The starting design was an antibody Fv with no reliably predicted position on its target, a MoaD/ThiS family protein from a Bacillota bacterium.

Target: MARIVLHLTLRKHAEEKEIELSLQEPMPLLGFLASRQIPADQVGLVVRNGRWEDKNTCLIHNDDRIELFPFLQGG

Starting design: VH: EVQLQQSGAELVRPGALVKLSCKASGFTSTYSPIHWVKQRPEQGLEWIGWILVLVSFTIYDPRFRGKASITADTSSNTAYLQLSSLTSEDAAVYYCATNTGLKRDTLRYWGQGTTLTVSA VL: DIQMTQSPSSLFASLGGKVTITCKASQDIGDDLAWFQHKPGKGPRLLIHYADTLRPGIPSRFSGSGSGRDYSFSISNLEPEDIATYYCLQHIKNPTFGGGTKLEIK

This is the structural model for those sequences.
């Protein structure tokens, strides 16, 4: 199972802290965001398995841990 | 303006533990990640890791796992770098840096550095 | 992960001259590359980000170019204050620095 963690203001898009995703083949992150109606422009930082990833080219593999953070605006 | 103020120089013994600090000020958000960088004259600059202070989320370069521990105090907007089991290889200048936003970006603002000396 | 190979490791140059430093990435990093100046006793100074964009306040005699895996950094009209060590940094993934180039001017 891939695990997608939404942080900070992105948590409004799911009730659970971690979203589980069963994948038969790698899925583009942008495809996942679209399938959950999460605006891609709200995602600022992507961390895949402890590494920064480019949001536009990131592929989610089964068993990945993906951490998603919003753009932080103002204090 | 953005400022990163680091703690003063440290002289420690081999095998000891040290905790360095980096206090951030002058920007409107505590959401900016704080990075730590090691500088030795012959090895140049090495990225250690970063912390997002608000949620205490950390990422480390694999070479520093088990050596470095990055923590934060949200109330004081201060990040800490703890180094354990010190050896001569840990003697360096340590910098903190930030990019004033939660995004994949370069290291725009830097602290003044903290010199760590390890002597018998 | 991503290795940055910086060349040369050291340079000698004359006042008023021009130098060029290169960095090669082990994989495509797009324009996620920055150049830093580092002098003893001070934190590194960001000169150029996104491969070719000067940070406000940096003199136009500094320049950067490149894309993909191959990047160049140049200083023209060299001045005594340019004595420093220069580093590239990729930030498409967890940051890694090039090995540095020590510039000396006579």
């Amino acid at each position: 199972m891939a695990r997608i963690v939404l942080h900070l203001t992105l948590r409004k898009h799911a009730e659970e802290k971690e979203i589980e995703l069963s994948l038969q083949e790698p899925m583009p992150l942008l495809g996942f965001l679209a399938s959950r109606q999460i605006p891609a422009d709200q995602v600022g930082l992507v961390v895949r398995n402890g590494r920064w990833e480019d949001k536009n080219t990131c592929l989610i593999h089964n068993d990945d841990r993906i951490e998603l953070f919003p753009f932080l605006q103002g204090g | 303006e953005v400022q990163l103020q680091q703690s003063g120089a440290e002289l420690v013994r081999p095998g000891a533990l040290v905790k360095l600090s980096c206090k951030a000020s002058g920007f409107t958000s505590t959401y900016s990640p704080i990075h730590w960088v090691k500088q030795r004259p012959e090895q140049g600059l090495e990225w250690i890791g970063w912390i997002l202070v608000l949620v205490s989320f950390t990422i480390y370069d694999p070479r520093f796992r088990g050596k470095a521990s990055i923590t934060a105090d949200t109330s004081s907007n201060t990040a800490y770098l703890q180094l354990s089991s010190l050896t001569s290889e840990d003697a360096a200048v340590y910098y903190c840096a930030t990019n004033t936003g939660l995004k994949r970006d370069t290291l725009r603002y830097w602290g003044q550095g903290t010199t760590l000396t390890v002597s018998a | 992960d991503i290795q940055m190979t910086q060349s040369p490791s050291s340079l000698f140059a004359s006042l008023g001259g021009k130098v060029t430093i290169t960095c090669k990435a082990s994989q495509d990093i797009g324009d996620d590359l920055a150049w830093f100046q580092h002098k003893p006793g001070k934190g590194p100074r960001l000169l150029i980000h996104y491969a070719d964009t000067l940070r406000p306040g940096i003199p136009s005699r500094f320049s950067g170019s490149g894309s993909g895996r191959d990047y160049s950094f140049s200083i023209s009209n060299l001045e005594p204050e340019d004595i420093a060590t220069y580093y590239c940094l990729q930030h498409i993934k967890n940051p890694t620095f090039g090995g540095g180039t020590k510039l000396e001017i006579k």

Residues are numbered sequentially along each chain. All structures and binding effects here were computed, not measured, and may be mistaken.

The first mutant, heavy L102→F, ranked lower than the start and was dropped. Neither leucine nor the larger aromatic ring at this CDR-H3 position gave a settled placement, so contacts could not explain the result.

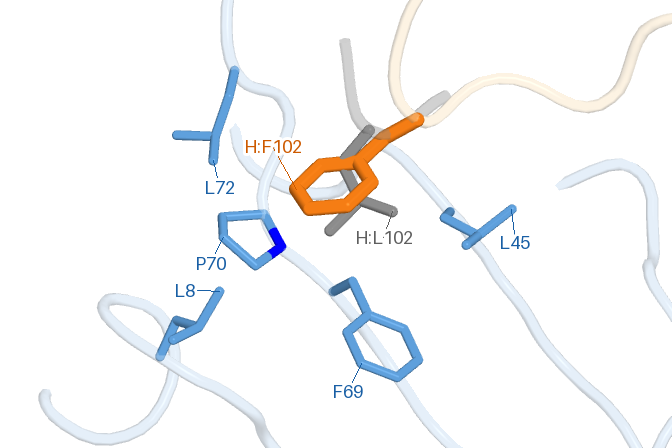
Heavy L102→F is shown with the old side chain gray, the new one orange, and target residues including L45, F69 and L72 blue. Dashes in these pictures mark polar contacts in a single prediction; the text goes by what most predictions agree on, which may be fewer bonds.

With heavy V55→L + light N94→D, computed binding went up, making this the best design so far. The Fv now had a defined position. The longer heavy L55, in CDR-H2, lay against target H7, L8 and F69. Light D94, in CDR-L3, formed a salt bridge with target R51 and a hydrogen bond to the target W52 backbone. Either the added hydrophobic reach or the complementary charge could have helped.

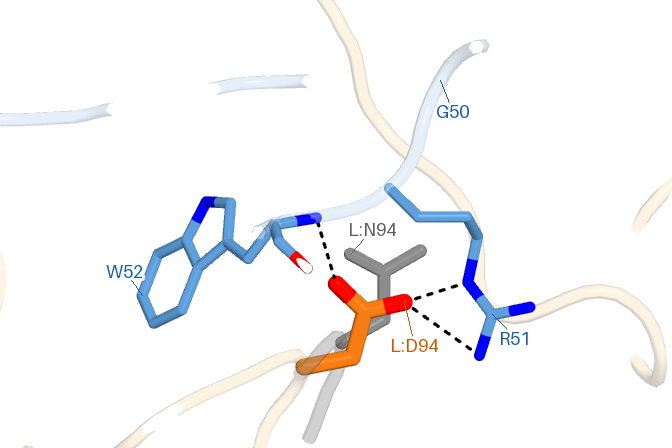
Light N94→D is shown with target G50, R51 and W52.

Heavy L52→M was a poorer predicted binder and was discarded. The CDR-H2 leucine had rested on target F69, whereas methionine left the placement uncertain. A branched, less flexible side chain may have suited that ring better.

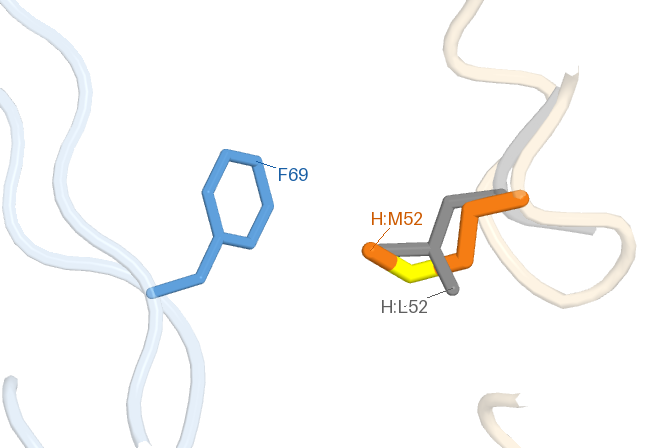
Heavy L52→M is shown beside target F69.

Light H91→V ranked lower and was set aside. The CDR-L3 histidine had made no consistent target contact, and valine only grazed target W52. Elsewhere, heavy L55 lost its contact with target H7.

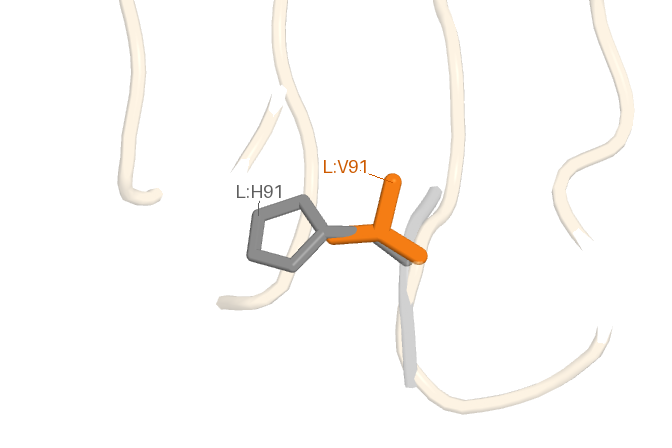
Light H91→V is shown, with no target residue near enough to draw.

Heavy D105→M sent computed binding sharply down and was not kept. The CDR-H3 aspartate had no regular partner on the target, and the mutant could not be placed reliably, leaving the drop unexplained.

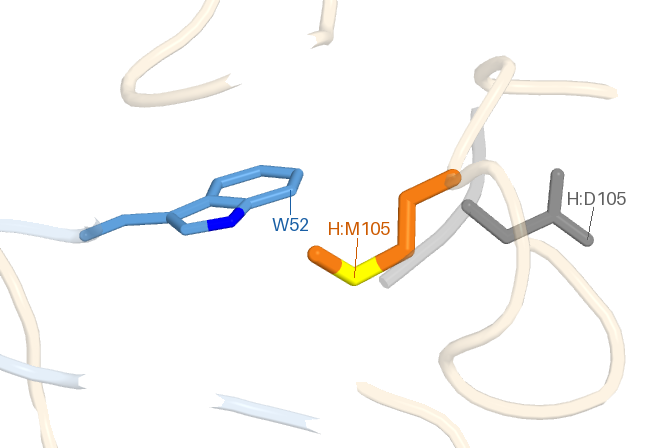
Heavy D105→M is shown with target W52.

Heavy W50→L + heavy D105→M + light I92→V ranked higher and became the best design so far. Heavy M105 now nestled against a hydrophobic patch of target L45, W52 and L72. In CDR-H2, heavy W50 had covered target L45 and W52, while the smaller leucine met only the latter. Light V92 kept isoleucine's contact with target D54, and both it and light D94 gained backbone hydrogen bonds to target W52. Heavy L55 let go of target H7, and heavy L102 lost its hold on target L72.

Since the methionine alone had been harmful, its effect depended on its companions. Perhaps removing the bulky tryptophan made room for it, though no mutant isolated that pairing.

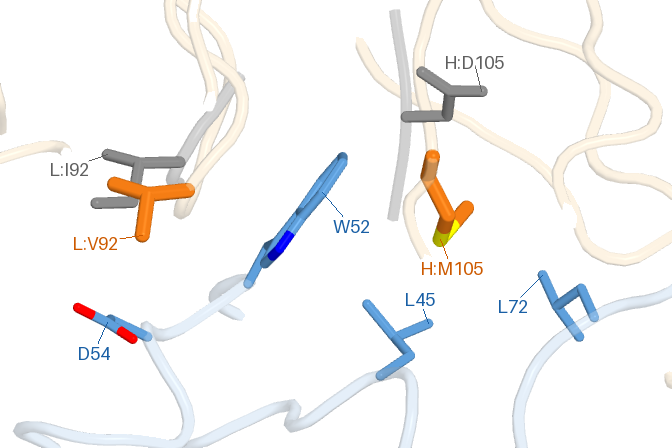
Light I92→V and heavy D105→M are shown with target L45, W52, D54 and L72.

Heavy Y31→F + heavy G101→K left computed binding about level, and neither replacement was retained. In CDR-H1, phenylalanine preserved tyrosine's contact with target L8 and added target L72. The CDR-H3 lysine, like glycine, merely brushed target L72 and Q73.

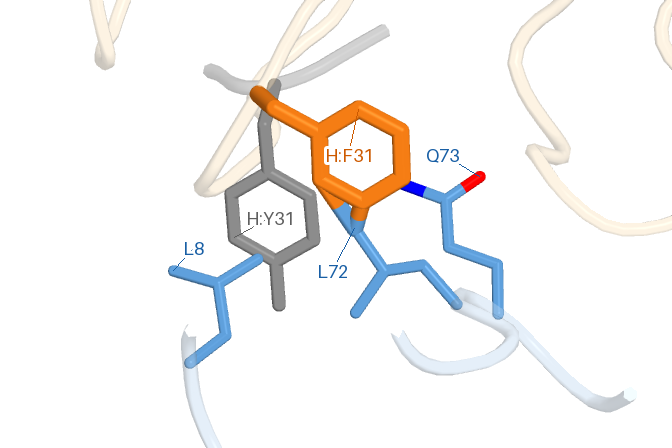
Heavy Y31→F is shown with target L8, L72 and Q73.

Heavy Y31→N ranked about the same as the best design so far, so tyrosine stayed. Asparagine traded contact with target L8 for target L72, suggesting that an aromatic ring was dispensable here.

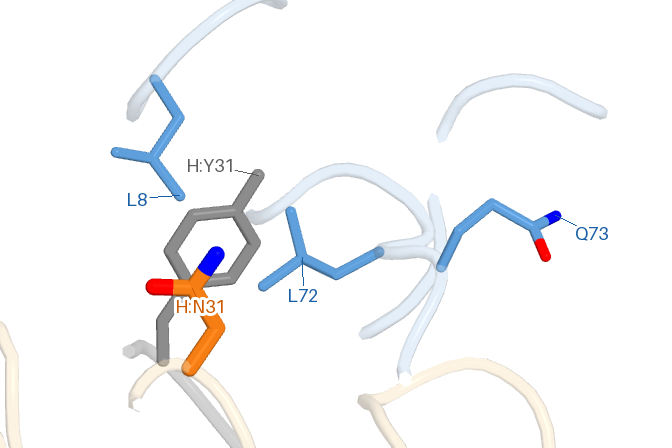
Heavy Y31→N is shown with target L8, L72 and Q73.

Heavy L102→Q + light V92→I + light D94→N made little difference to computed binding and was not adopted. Heavy position 102 remained at the fringe of the interface. Light I92 lost the backbone hydrogen bond to target W52, while light N94 kept its own bonds to that residue but gave up the salt bridge with target R51. That charge pair therefore appeared nonessential in this setting.

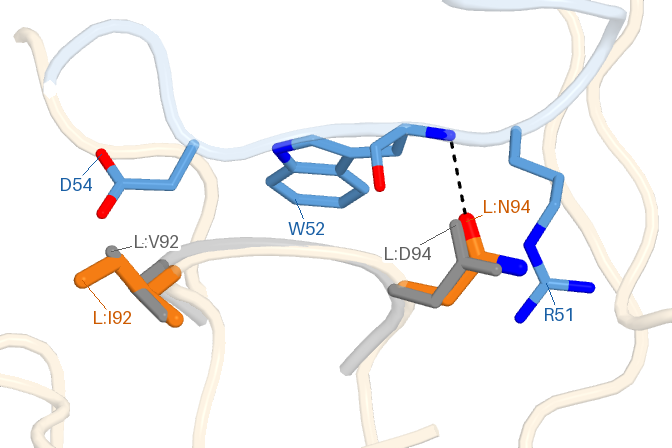
Light V92→I and light D94→N are shown with target R51, W52 and D54.

Light H91→V, tried on the current background, gave a better predicted binder and became the best design so far. Where histidine had only skimmed target W52, valine sat against it, and heavy N99 gained a hydrogen bond to the target L72 backbone. The same replacement had ranked lower earlier, so the intervening changes around target W52 had plausibly created a place for a small hydrophobic side chain.

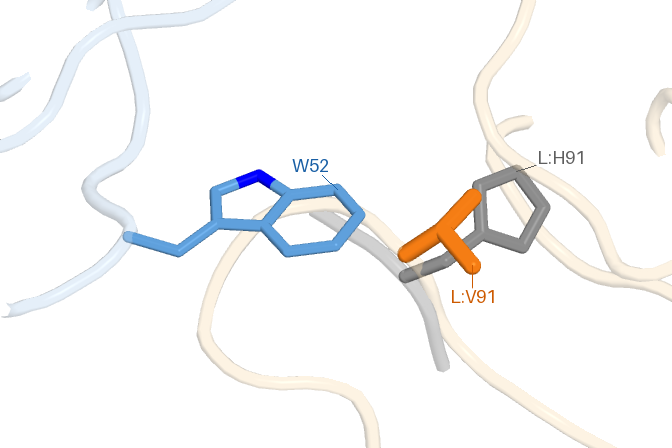
Light H91→V is shown with target W52.

Computed binding went down with heavy Y31→N + heavy L52→M + heavy T100→L, and the mutant was dropped. Heavy N31 lost target L8, although heavy M52 added target L45 to its neighbours and heavy L100 closed in on target G74. Hydrogen bonds from heavy N99 and G101 to the backbone of target L72 and Q73 disappeared, which may have outweighed the extra packing.

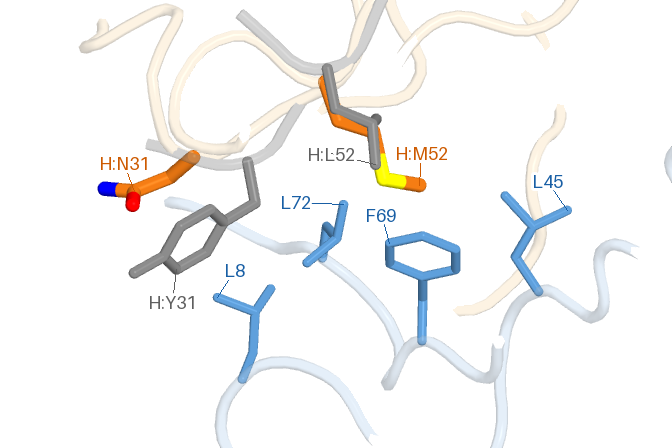
Heavy L52→M and heavy Y31→N are shown with target L8, L45, F69 and L72.

Heavy Y31→A + heavy L102→V + light D94→Q ranked lower and was discarded. Alanine no longer reached target L8, valine stayed peripheral, and glutamine offered target R51 a hydrogen bond instead of a salt bridge. Light K93 gained contact with target W52, but heavy N99 and G101 lost their bonds to the target backbone, and heavy K103 left target F71. No single replacement could be blamed.

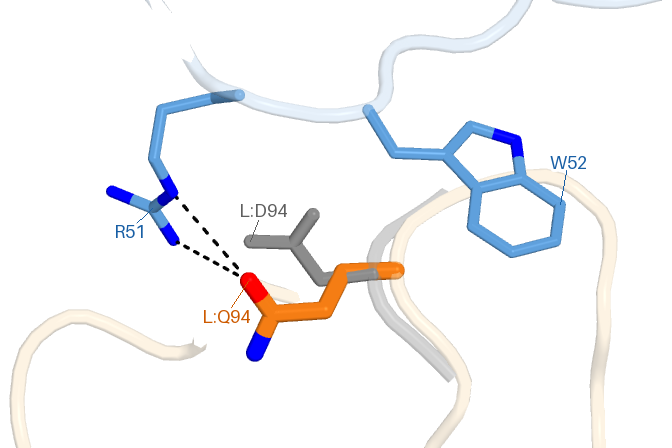
Light D94→Q is shown with target R51 and W52.

Heavy P33→G left the ranking essentially unchanged and was not carried forward. The CDR-H1 proline's faint contact with target L72 vanished, and nearby interactions shifted. Heavy L52 traded target L72 for target L45, which heavy L102 also reached. The heavy N99 and G101 hydrogen bonds were lost, but a new backbone bond between heavy T100 and target G74 may have helped compensate.

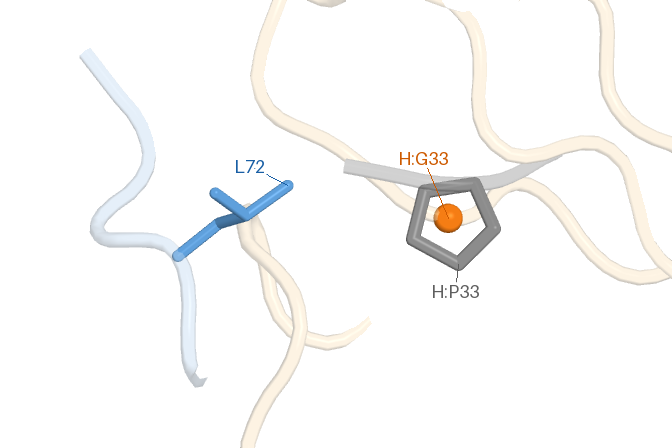
Heavy P33→G is shown with target L72.

Heavy L102→Q + heavy M105→L produced a poorer predicted binder and was set aside. Glutamine made only glancing contacts, and leucine met target L45 and W52 as methionine had. However, heavy W47 parted from target W52, and the heavy N99 and G101 hydrogen bonds disappeared. The branched leucine may have fitted less comfortably, though its effect was not separated from glutamine's.

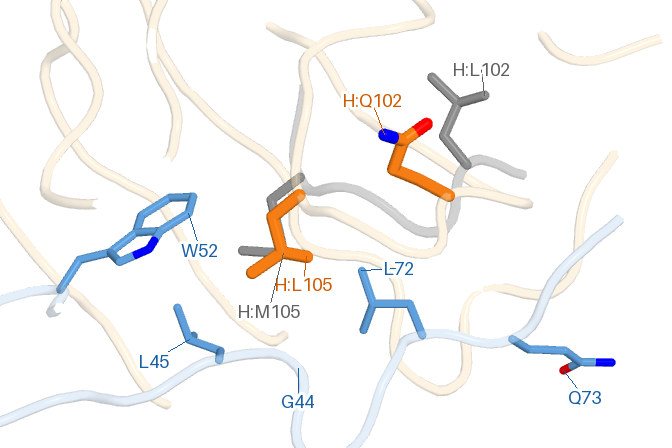
Heavy M105→L and heavy L102→Q are shown with target L45, W52, L72 and Q73.

Heavy F57→L + heavy T100→K + light D94→R ranked far lower and was rejected. The mutant had no dependable placement. It removed a CDR-H2 ring that had covered target V47, E67 and F69, added a charge at a position near the target's tail, and turned an acidic partner of target R51 positive. Lost packing and charge repulsion were both plausible causes.

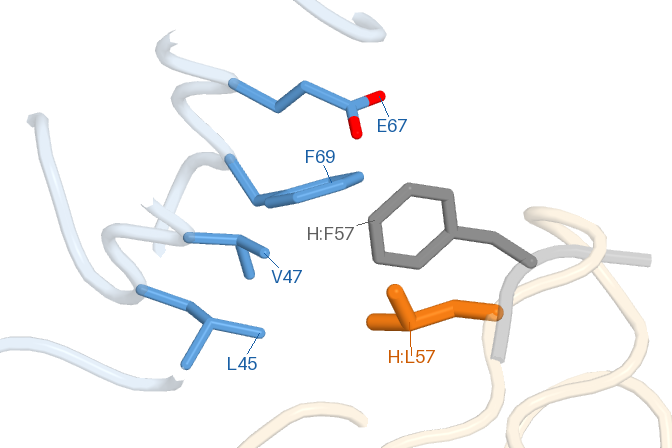
Heavy F57→L is shown with target L45, V47, E67 and F69.

The best design overall carried heavy W50→L + heavy V55→L + heavy D105→M + light H91→V + light I92→V + light N94→D. It ranked far higher than the start, and its interface was predicted with moderate confidence.

Final design: VH: EVQLQQSGAELVRPGALVKLSCKASGFTSTYSPIHWVKQRPEQGLEWIGLILVLLSFTIYDPRFRGKASITADTSSNTAYLQLSSLTSEDAAVYYCATNTGLKRMTLRYWGQGTTLTVSA VL: DIQMTQSPSSLFASLGGKVTITCKASQDIGDDLAWFQHKPGKGPRLLIHYADTLRPGIPSRFSGSGSGRDYSFSISNLEPEDIATYYCLQVVKDPTFGGGTKLEIK

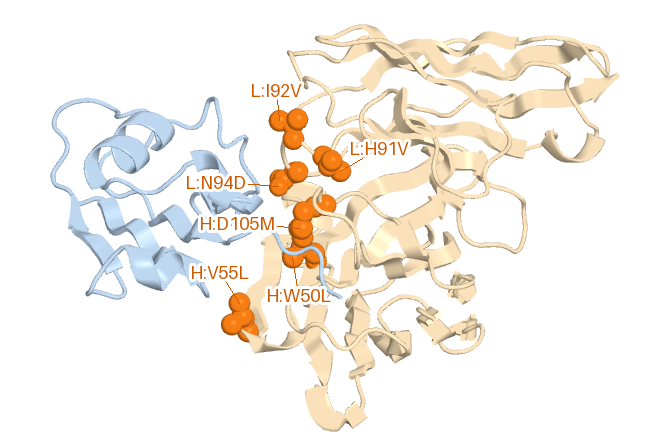
The final complex is shown with the target pale blue, the binder pale orange, and side chains that differ from the start as orange spheres.

For this target, the predictions favored a largely hydrophobic cradle around target W52, with leucine at heavy 50, methionine at heavy 105 and valine at light 91, supported by heavy H35, heavy W47 and light P95. Leucines at heavy 52 and 55 and an aromatic ring at heavy 57 covered a second patch around target F69. Polar contacts completed the interface: light V92 and D94 bonded to the target W52 backbone, acidic light D1 and D94 met target R51, and basic light K93 met target E53. Heavy S32, N99, G101 and K103 held the backbone of the target's tail from L72 to G74.

The predictions tolerated some variation at heavy 31 and 33, and asparagine at light 94 in one combination. They disfavored methionine at heavy 52, combinations that shed hydrogen bonds to the tail without replacing them, and the mutant that lost the heavy 57 ring while putting arginine at light 94. Heavy M105 and light V91 were favored only with other changes around target W52, so that cradle is best designed as a unit.